The target is a DUF3037 domain-containing protein from Burkholderiales, possibly just one domain of the full protein. Its site combines a helical face, including I201, C205, S240, D243 and L244, with neighbouring strands that carry F6, F98 and Y100. The binder is a nanobody, numbered sequentially along its chain rather than by an antibody scheme. All structures and binding outcomes here come from computation, not from experiment.

Target sequence: MDMTKFYEYVVLRLAPDAIRGESINVGLAIFPQGESPVTRISASLAKVRQLDASWNSSRADRFRDAVQEIIADENRPIVERISLLAALGYCLPGEPGFFYASPATLAEEIRLVEAQYITAKNEPSRRAPRSKLHHEIAQRFKSMELLGKTADDLLDHLVVPHVSIPGTPDLKADFVYKNGVYRITQTLDYRVSSQGARQKIAEACTKVTAAQQGQKVWGDTTMKFALVCVPREVADIADSHLDLLYASGFKIFHADKAKDLAAYHAEAFAH

Starting nanobody: QVQLQESGGGLVQPGGSLRLSCAASGTTGSLPVMGWYRQAPGKERELVASILLNDNTIYAESVEGRFTISRDNVKNTLYLQMNSLKPEDTAMYYCRDNVSLSWGQGTQVTVSS

Here is the predicted structure of the unmutated complex.
Amino acid sequence: MDMTKFYEYVVLRLAPDAIRGESINVGLAIFPQGESPVTRISASLAKVRQLDASWNSSRADRFRDAVQEIIADENRPIVERISLLAALGYCLPGEPGFFYASPATLAEEIRLVEAQYITAKNEPSRRAPRSKLHHEIAQRFKSMELLGKTADDLLDHLVVPHVSIPGTPDLKADFVYKNGVYRITQTLDYRVSSQGARQKIAEACTKVTAAQQGQKVWGDTTMKFALVCVPREVADIADSHLDLLYASGFKIFHADKAKDLAAYHAEAFAH
Amino acid sequence: QVQLQESGGGLVQPGGSLRLSCAASGTTGSLPVMGWYRQAPGKERELVASILLNDNTIYAESVEGRFTISRDNVKNTLYLQMNSLKPEDTAMYYCRDNVSLSWGQGTQVTVSS
């Protein structure tokens, strides 16, 4: 009997040199509903050794044991266990990722998550990779001489990327612009596999939440925009996510359509 | 495969209240992102309310303050409490799991004097 089951996960990370702040994805902690959590560490120790040459199987075992001790404490809610892992630098803070699987599909779903985060080509650098769409939009703002660097640039009517919402630093807007009224622009890039598109629900929820909090902080007149890229093959998945944005008051524009980009620019930068 | 069954629709006068329920089966766990949609005659289906991953809620502007979404993770059931109902709330109401993309069959709500 195939019973579809909900799984939560967190990407396990190491930052061997805390001063430089570089981190590398090394595995997953997986929280099956109604079952004991499991840890899966990447078999490729070579990636970690490129960042820290002293990394070895003994240190990997100690890391696995420390993570397992935290995640196995079923007297703590999963959110608190993730917070403890994050406090030790073993994951990013925030909400877990998730997927659905039956017993027949579980191994494949886990492999897909590992392919996205663990086994993909990895450069030891930034902790939060930016989407291709975010980069493309930032370059367009830069070519228009509209791109700022810091929150002070909002006073000069520039678009500032990666703005933390005041009072909630874990919630970020992809772009913020202020000219009288604040305008939040979030990006969602569905130019990924079908599994990657399904996983974007977590990103969509976070970006809705960030914009809701931004509206509370900057005022009810704050405008909310989304720039999206949605290939036809994942449109049904993306539409289910975009419904959340529509209901939350976002105006949505397709970044791969010139008329939509022009309409976005006209609305987002109106006086 | 997640299966959803709505109930609780009916005929009610303006200003009245209804509570919709959506029972989920085909999963042993909670469903982290669920919502209520509605489709009025001649209109497109629209999201009315949703519960998100962190139990954050969103509401369409037309229903905010009047409708309340909630869930019972033990029963795996999603609820929509609808108060101060108006004729424009008349629609077929659907439950959806936004992760699996599953839909329920719908339950009719009719607000008429």

Each step makes one replacement in the nanobody and is compared with the working design, the best version so far.

We begin in CDR2 with N56A, which removes an asparagine that hydrogen-bonds to the target's T209 and Q212. Computed binding goes down. Alanine only grazes T209 and has no side-chain donor or acceptor, so the lost hydrogen bonds are the likely cost. N56 stays.

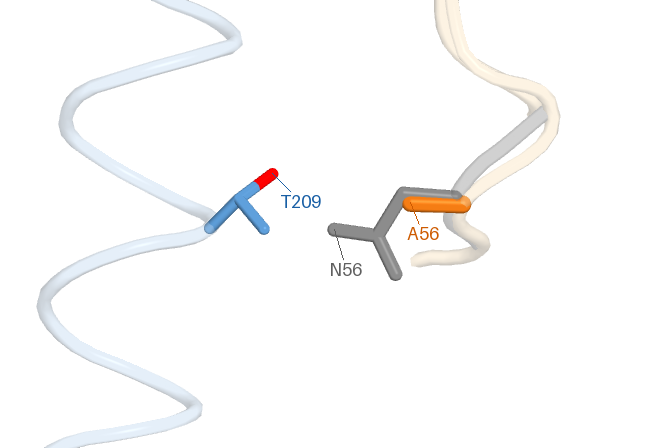
N56A beside target T209, with the old side chain in gray, the new one in orange and target residues in blue. In every panel, a dashed line is a polar contact in that particular model; the text goes by what most predictions agree on, which may be fewer bonds.

L52I alters a CDR2 leucine that rests against target C205 and L244. The result is a large predicted loss, and the variant cannot be placed on the target with confidence. Isoleucine is just as hydrophobic but branches closer to the backbone, so shape may matter here. Leucine is retained.

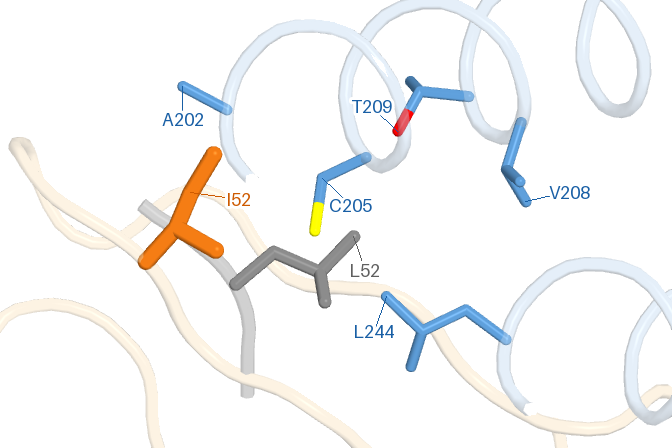
L52I with target C205, V208 and L244.

In CDR3, L101F puts an aromatic ring in place of a leucine touching target D236 and I237. This variant is predicted to bind much more weakly and is set aside. No reliable pose emerges, so we can only suspect that the ring is hard to accommodate.

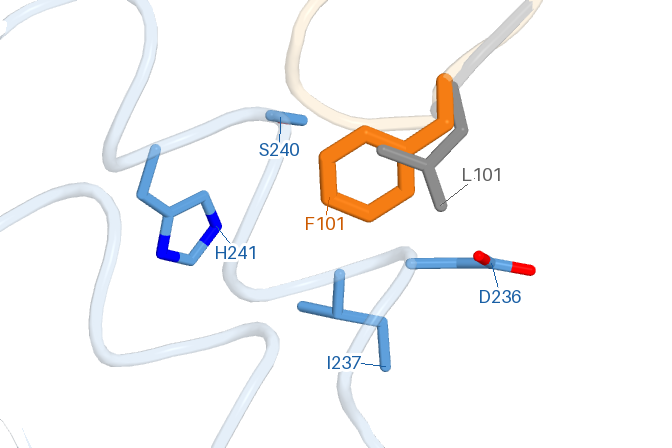
L101F near target D236, I237, S240 and H241.

L101Y tries tyrosine at the same spot, again replacing the leucine against target D236 and I237. The predicted effect is negative. Tyrosine contacts target R198, I237 and S240 and hydrogen-bonds to H241, but the salt bridge from binder R96 to target D243 disappears, as does a backbone hydrogen bond from binder N98 to target S240. Fitting the ring probably disturbs the rest of CDR3, and L101 remains.

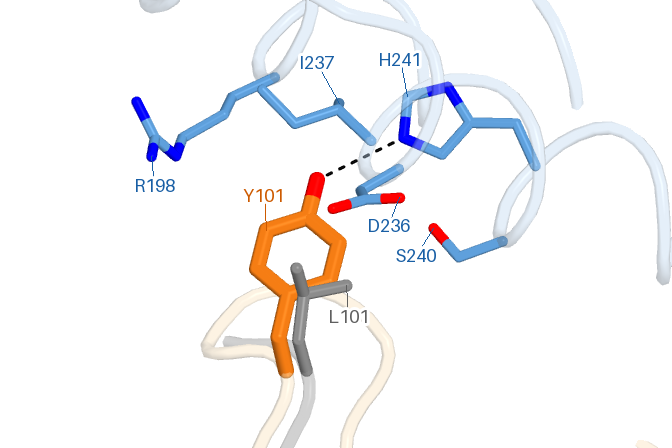
L101Y among target R198, I237, S240 and H241.

Next comes N98L, at a CDR3 asparagine that forms two hydrogen bonds with target S240. Computed binding goes up sharply. Leucine gives up those bonds in this model and lies against target L244, while binder V99 loses touch with target I201. Burying a nonpolar side chain on this hydrophobic patch appears to be worth more than the polar contacts. N98L enters the working design.

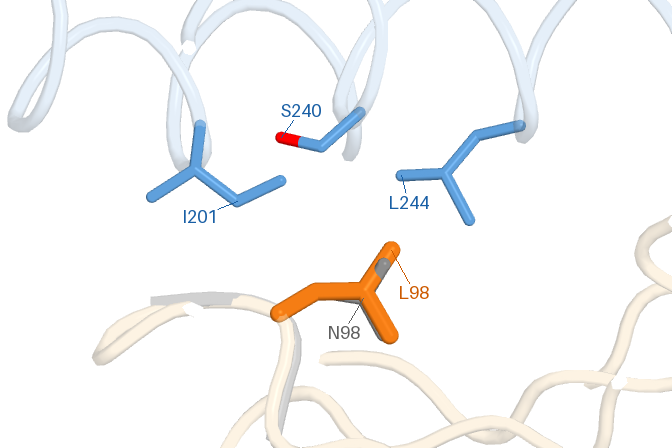
N98L with target I201, S240 and L244.

L53I changes a CDR2 leucine now in contact with target A202. Predicted binding is essentially unchanged. Isoleucine touches target F98 instead, apparently trading one nonpolar contact for a comparable one, and the working design keeps leucine.

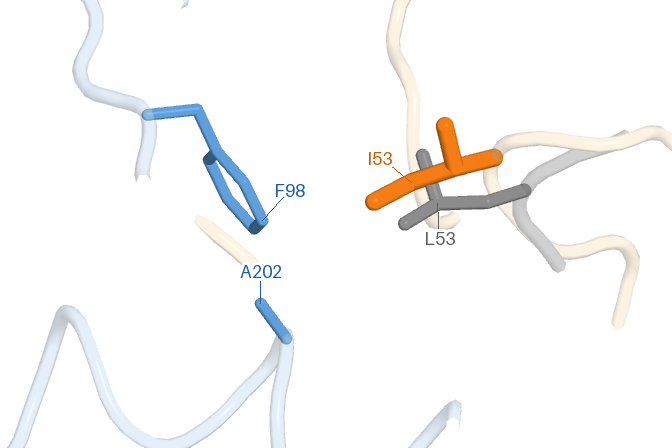
L53I with target F98 and A202.

In CDR1, T28M lengthens a residue that touches target M3 and shares a backbone hydrogen bond with T4. The predicted effect is neutral. Methionine preserves both interactions and also reaches target K5, but extra contact near the end of a chain may be worth little. It is not adopted.

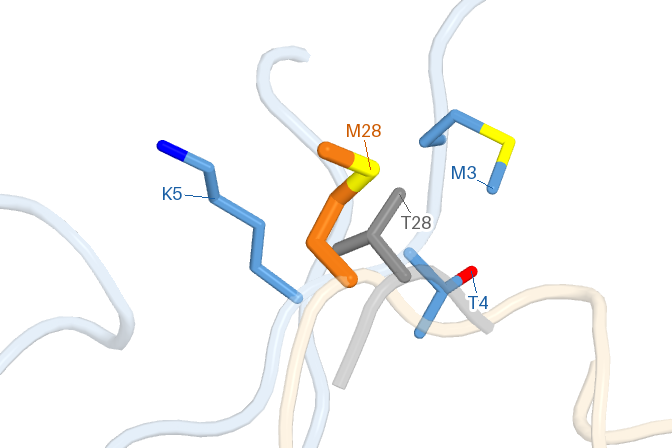
T28M beside target M3, T4 and K5.

L98S exchanges the leucine lying on target L244 for a small polar residue. This is predicted to weaken binding greatly. Serine makes a backbone hydrogen bond to target S240 but no longer covers L244, and some CDR1 contacts shift. The missing hydrophobic contact is the likeliest cause, so L98 is kept.

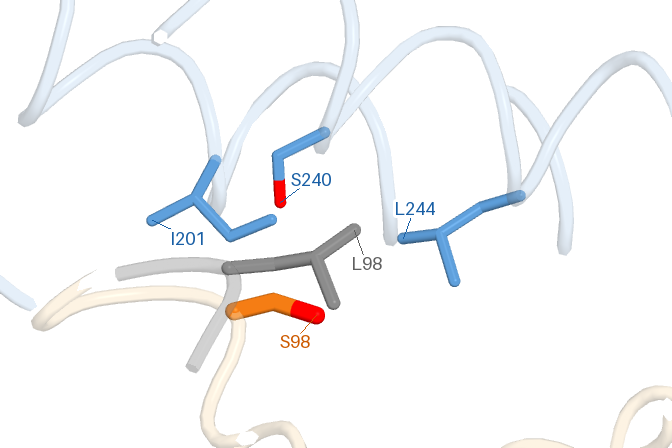
L98S with target I201, S240 and L244.

With L52D, aspartate replaces the leucine against target C205 and L244. Computed binding goes down steeply, and no trustworthy complex is obtained. Burying a charge on a nonpolar surface is generally costly. Since isoleucine also fares poorly, the position seems to need both the hydrophobicity and the shape of leucine, which stays.

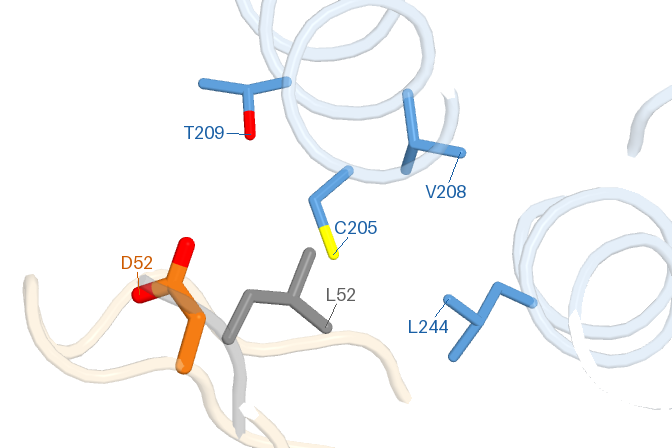
L52D near target C205, V208, T209 and L244.

I58Y enlarges another CDR2 residue that contacts target L244. A large predicted loss follows, and the replacement is dropped. The binding pose is uncertain, leaving no contacts to interpret, though tyrosine may simply be too big for the space.

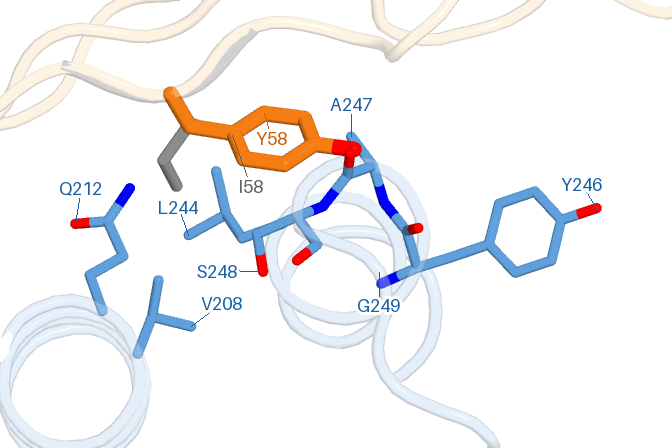
I58Y near target Q212, L244, A247 and S248.

L101E introduces a charge at a leucine whose contact is now with target I237. Computed binding holds about level. Glutamate only brushes target I237 and S240, which suggests that leucine's packing contributes little. The position seems more sensitive to a bulky ring than to polarity. With no predicted gain, L101 stays.

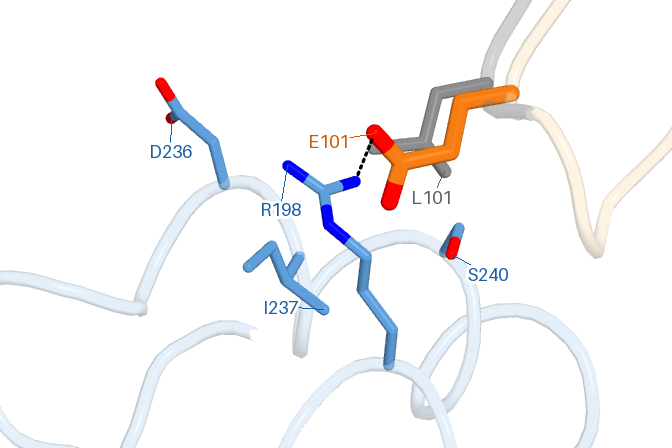
L101E with target R198, D236, I237 and S240.

D97A trims a CDR3 aspartate that makes only glancing contact with target Y100. The predicted effect is strongly negative. Alanine has no consistent target contact, and the neighbours rearrange: binder T28, P32 and V33 lose contacts with target M3, Y100 and C205 respectively, while binder L98 and V99 each gain one. Direct contact cannot explain so large a change. Aspartate may help hold the loops in shape, and it is retained.

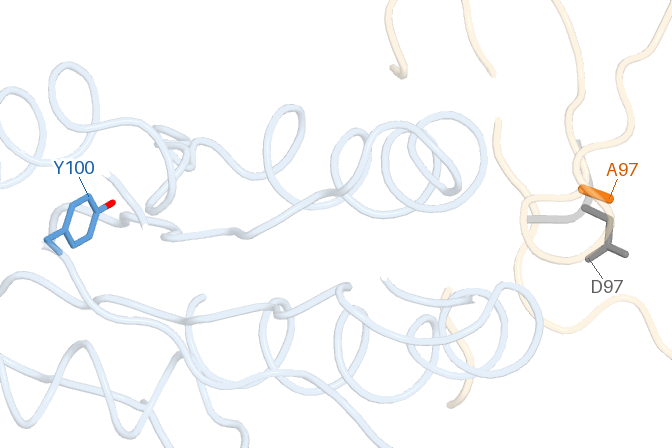
D97A near target Y100.

N54F places an aromatic ring at a CDR2 position with no lasting target contact. The variant is predicted to bind more tightly. Phenylalanine settles among target E8, Y9, V10, F31, I78, I82 and P96, and its backbone hydrogen-bonds to E8. Contacts shift elsewhere too, with binder N73 reaching target Q33. Filling a largely hydrophobic pocket that asparagine left unused probably explains the predicted gain. N54F joins N98L in the working design.

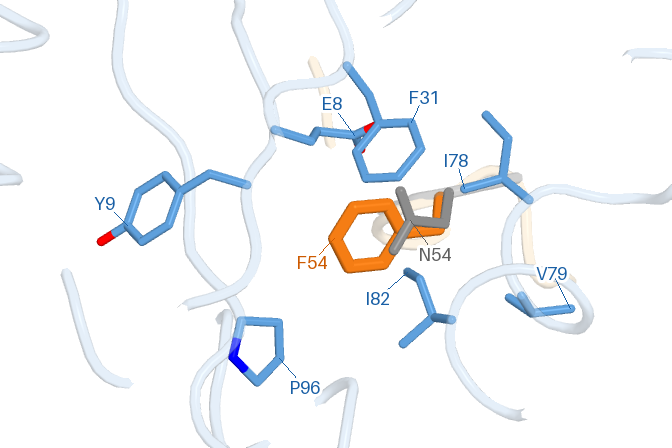
N54F among target E8, Y9, F31, I78, I82 and P96.

Next door, L53M replaces a leucine that now touches target E8, G97, F98 and A202. Computed binding goes down by a wide margin. Methionine keeps all of these except G97, but binder P32 and V99 both lose contact with target F98. A longer, unbranched chain may disrupt packing around that ring in a way the compact isoleucine earlier did not. L53 remains.

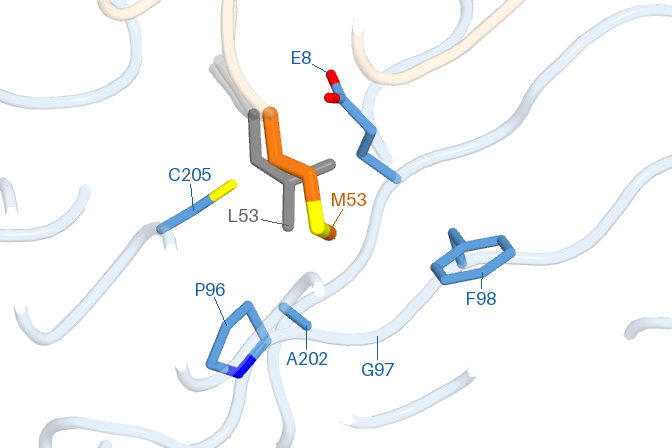
L53M with target E8, G97, F98 and A202.

P32S replaces a CDR1 proline lying against target F6, F98 and Y100. The change is predicted to strengthen binding. Serine itself touches only F6, but binder S30 gains a hydrogen bond to the F6 backbone, binder L52 reaches target V208, and binder L53 exchanges target F98 for F6. Removing proline's backbone constraint plausibly lets the loops seat better. P32S is carried forward.

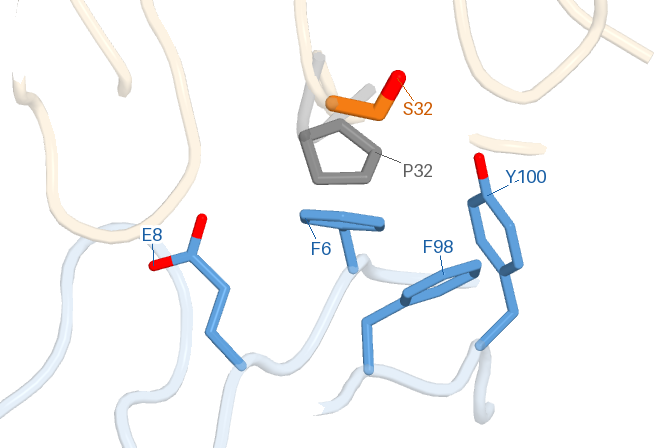
P32S with target F6, E8, F98 and Y100.

L98N restores the original asparagine where leucine now contacts target S240 and L244 and makes a backbone hydrogen bond to S240. The predicted loss is large, and the model finds no convincing pose. As with serine, a polar side chain seems a poor substitute for nonpolar contact with L244. Leucine stays.

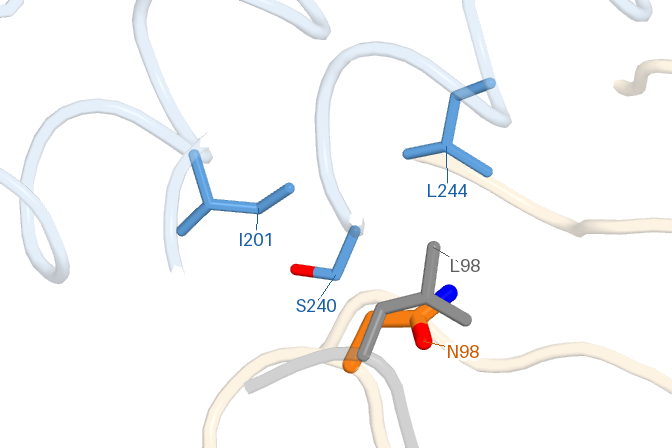
L98N with target I201, S240 and L244.

L98Y puts a larger, aromatic residue in place of that same leucine against target S240 and L244. It is predicted to bind far more weakly. Tyrosine touches target I201, S240 and L244, but binder R96 swaps its salt bridge to target D243 for a hydrogen bond to S240, and binder V99 and L101 lose target I201 and I237. The ring probably crowds its neighbours, so covering L244 is not enough if the side chain is too big. It is not kept.

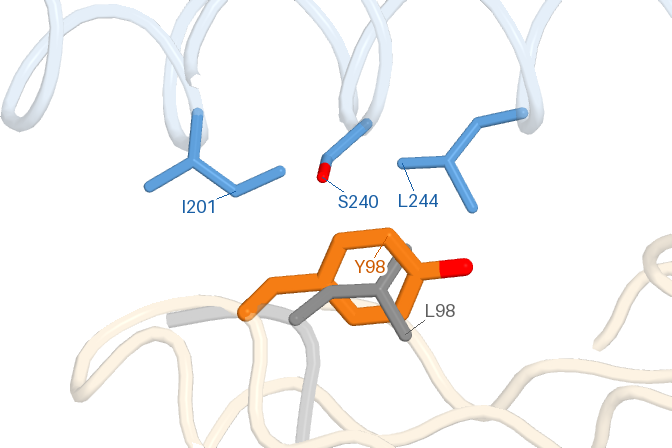
L98Y with target I201, S240 and L244.

The best design overall carries P32S/N54F/N98L. It is predicted to bind much more tightly than the starting nanobody, and its interface is modelled with confidence.

Final nanobody: QVQLQESGGGLVQPGGSLRLSCAASGTTGSLSVMGWYRQAPGKERELVASILLFDNTIYAESVEGRFTISRDNVKNTLYLQMNSLKPEDTAMYYCRDLVSLSWGQGTQVTVSS

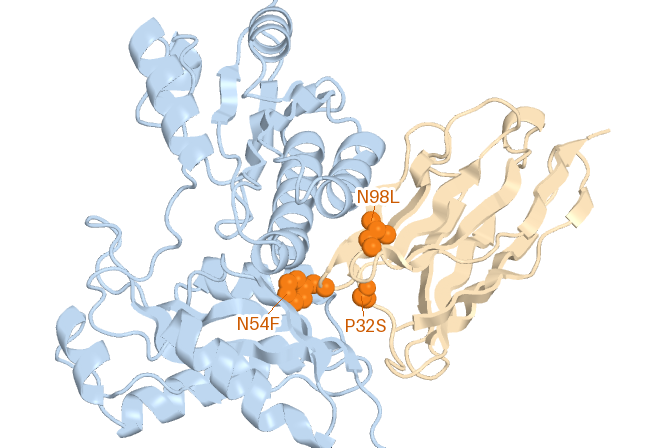
The whole final complex, with the target in pale blue, the binder in pale orange and the side chains changed by P32S/N54F/N98L as orange spheres.

What does this target want from a binder? The predictions favor closely fitted aliphatic side chains on its helical face around C205 and L244: leucine at binder positions 52 and 98, and isoleucine at 58. They favor phenylalanine at binder position 54, in the pocket lined by target V10, F31, I78 and I82, a compact branched residue at 53, and serine over proline at 32, beside target F6.

Among polar residues, the predictions favor keeping binder N56 for its hydrogen bonds to target T209 and Q212, and binder D97 despite its minimal contact. The salt bridge from binder R96 to target D243 also looks worth protecting, although it is never tested alone. Binder position 28 accepts methionine and 101 accepts glutamate, neither with a predicted benefit.

The replacements to avoid, by these predictions, are aromatic rings at binder positions 58, 98 and 101, small polar residues at 98, aspartate or even isoleucine at 52, and methionine at 53. Added bulk is favored where an empty pocket can receive it, and disfavored where it displaces contacts the binder already makes.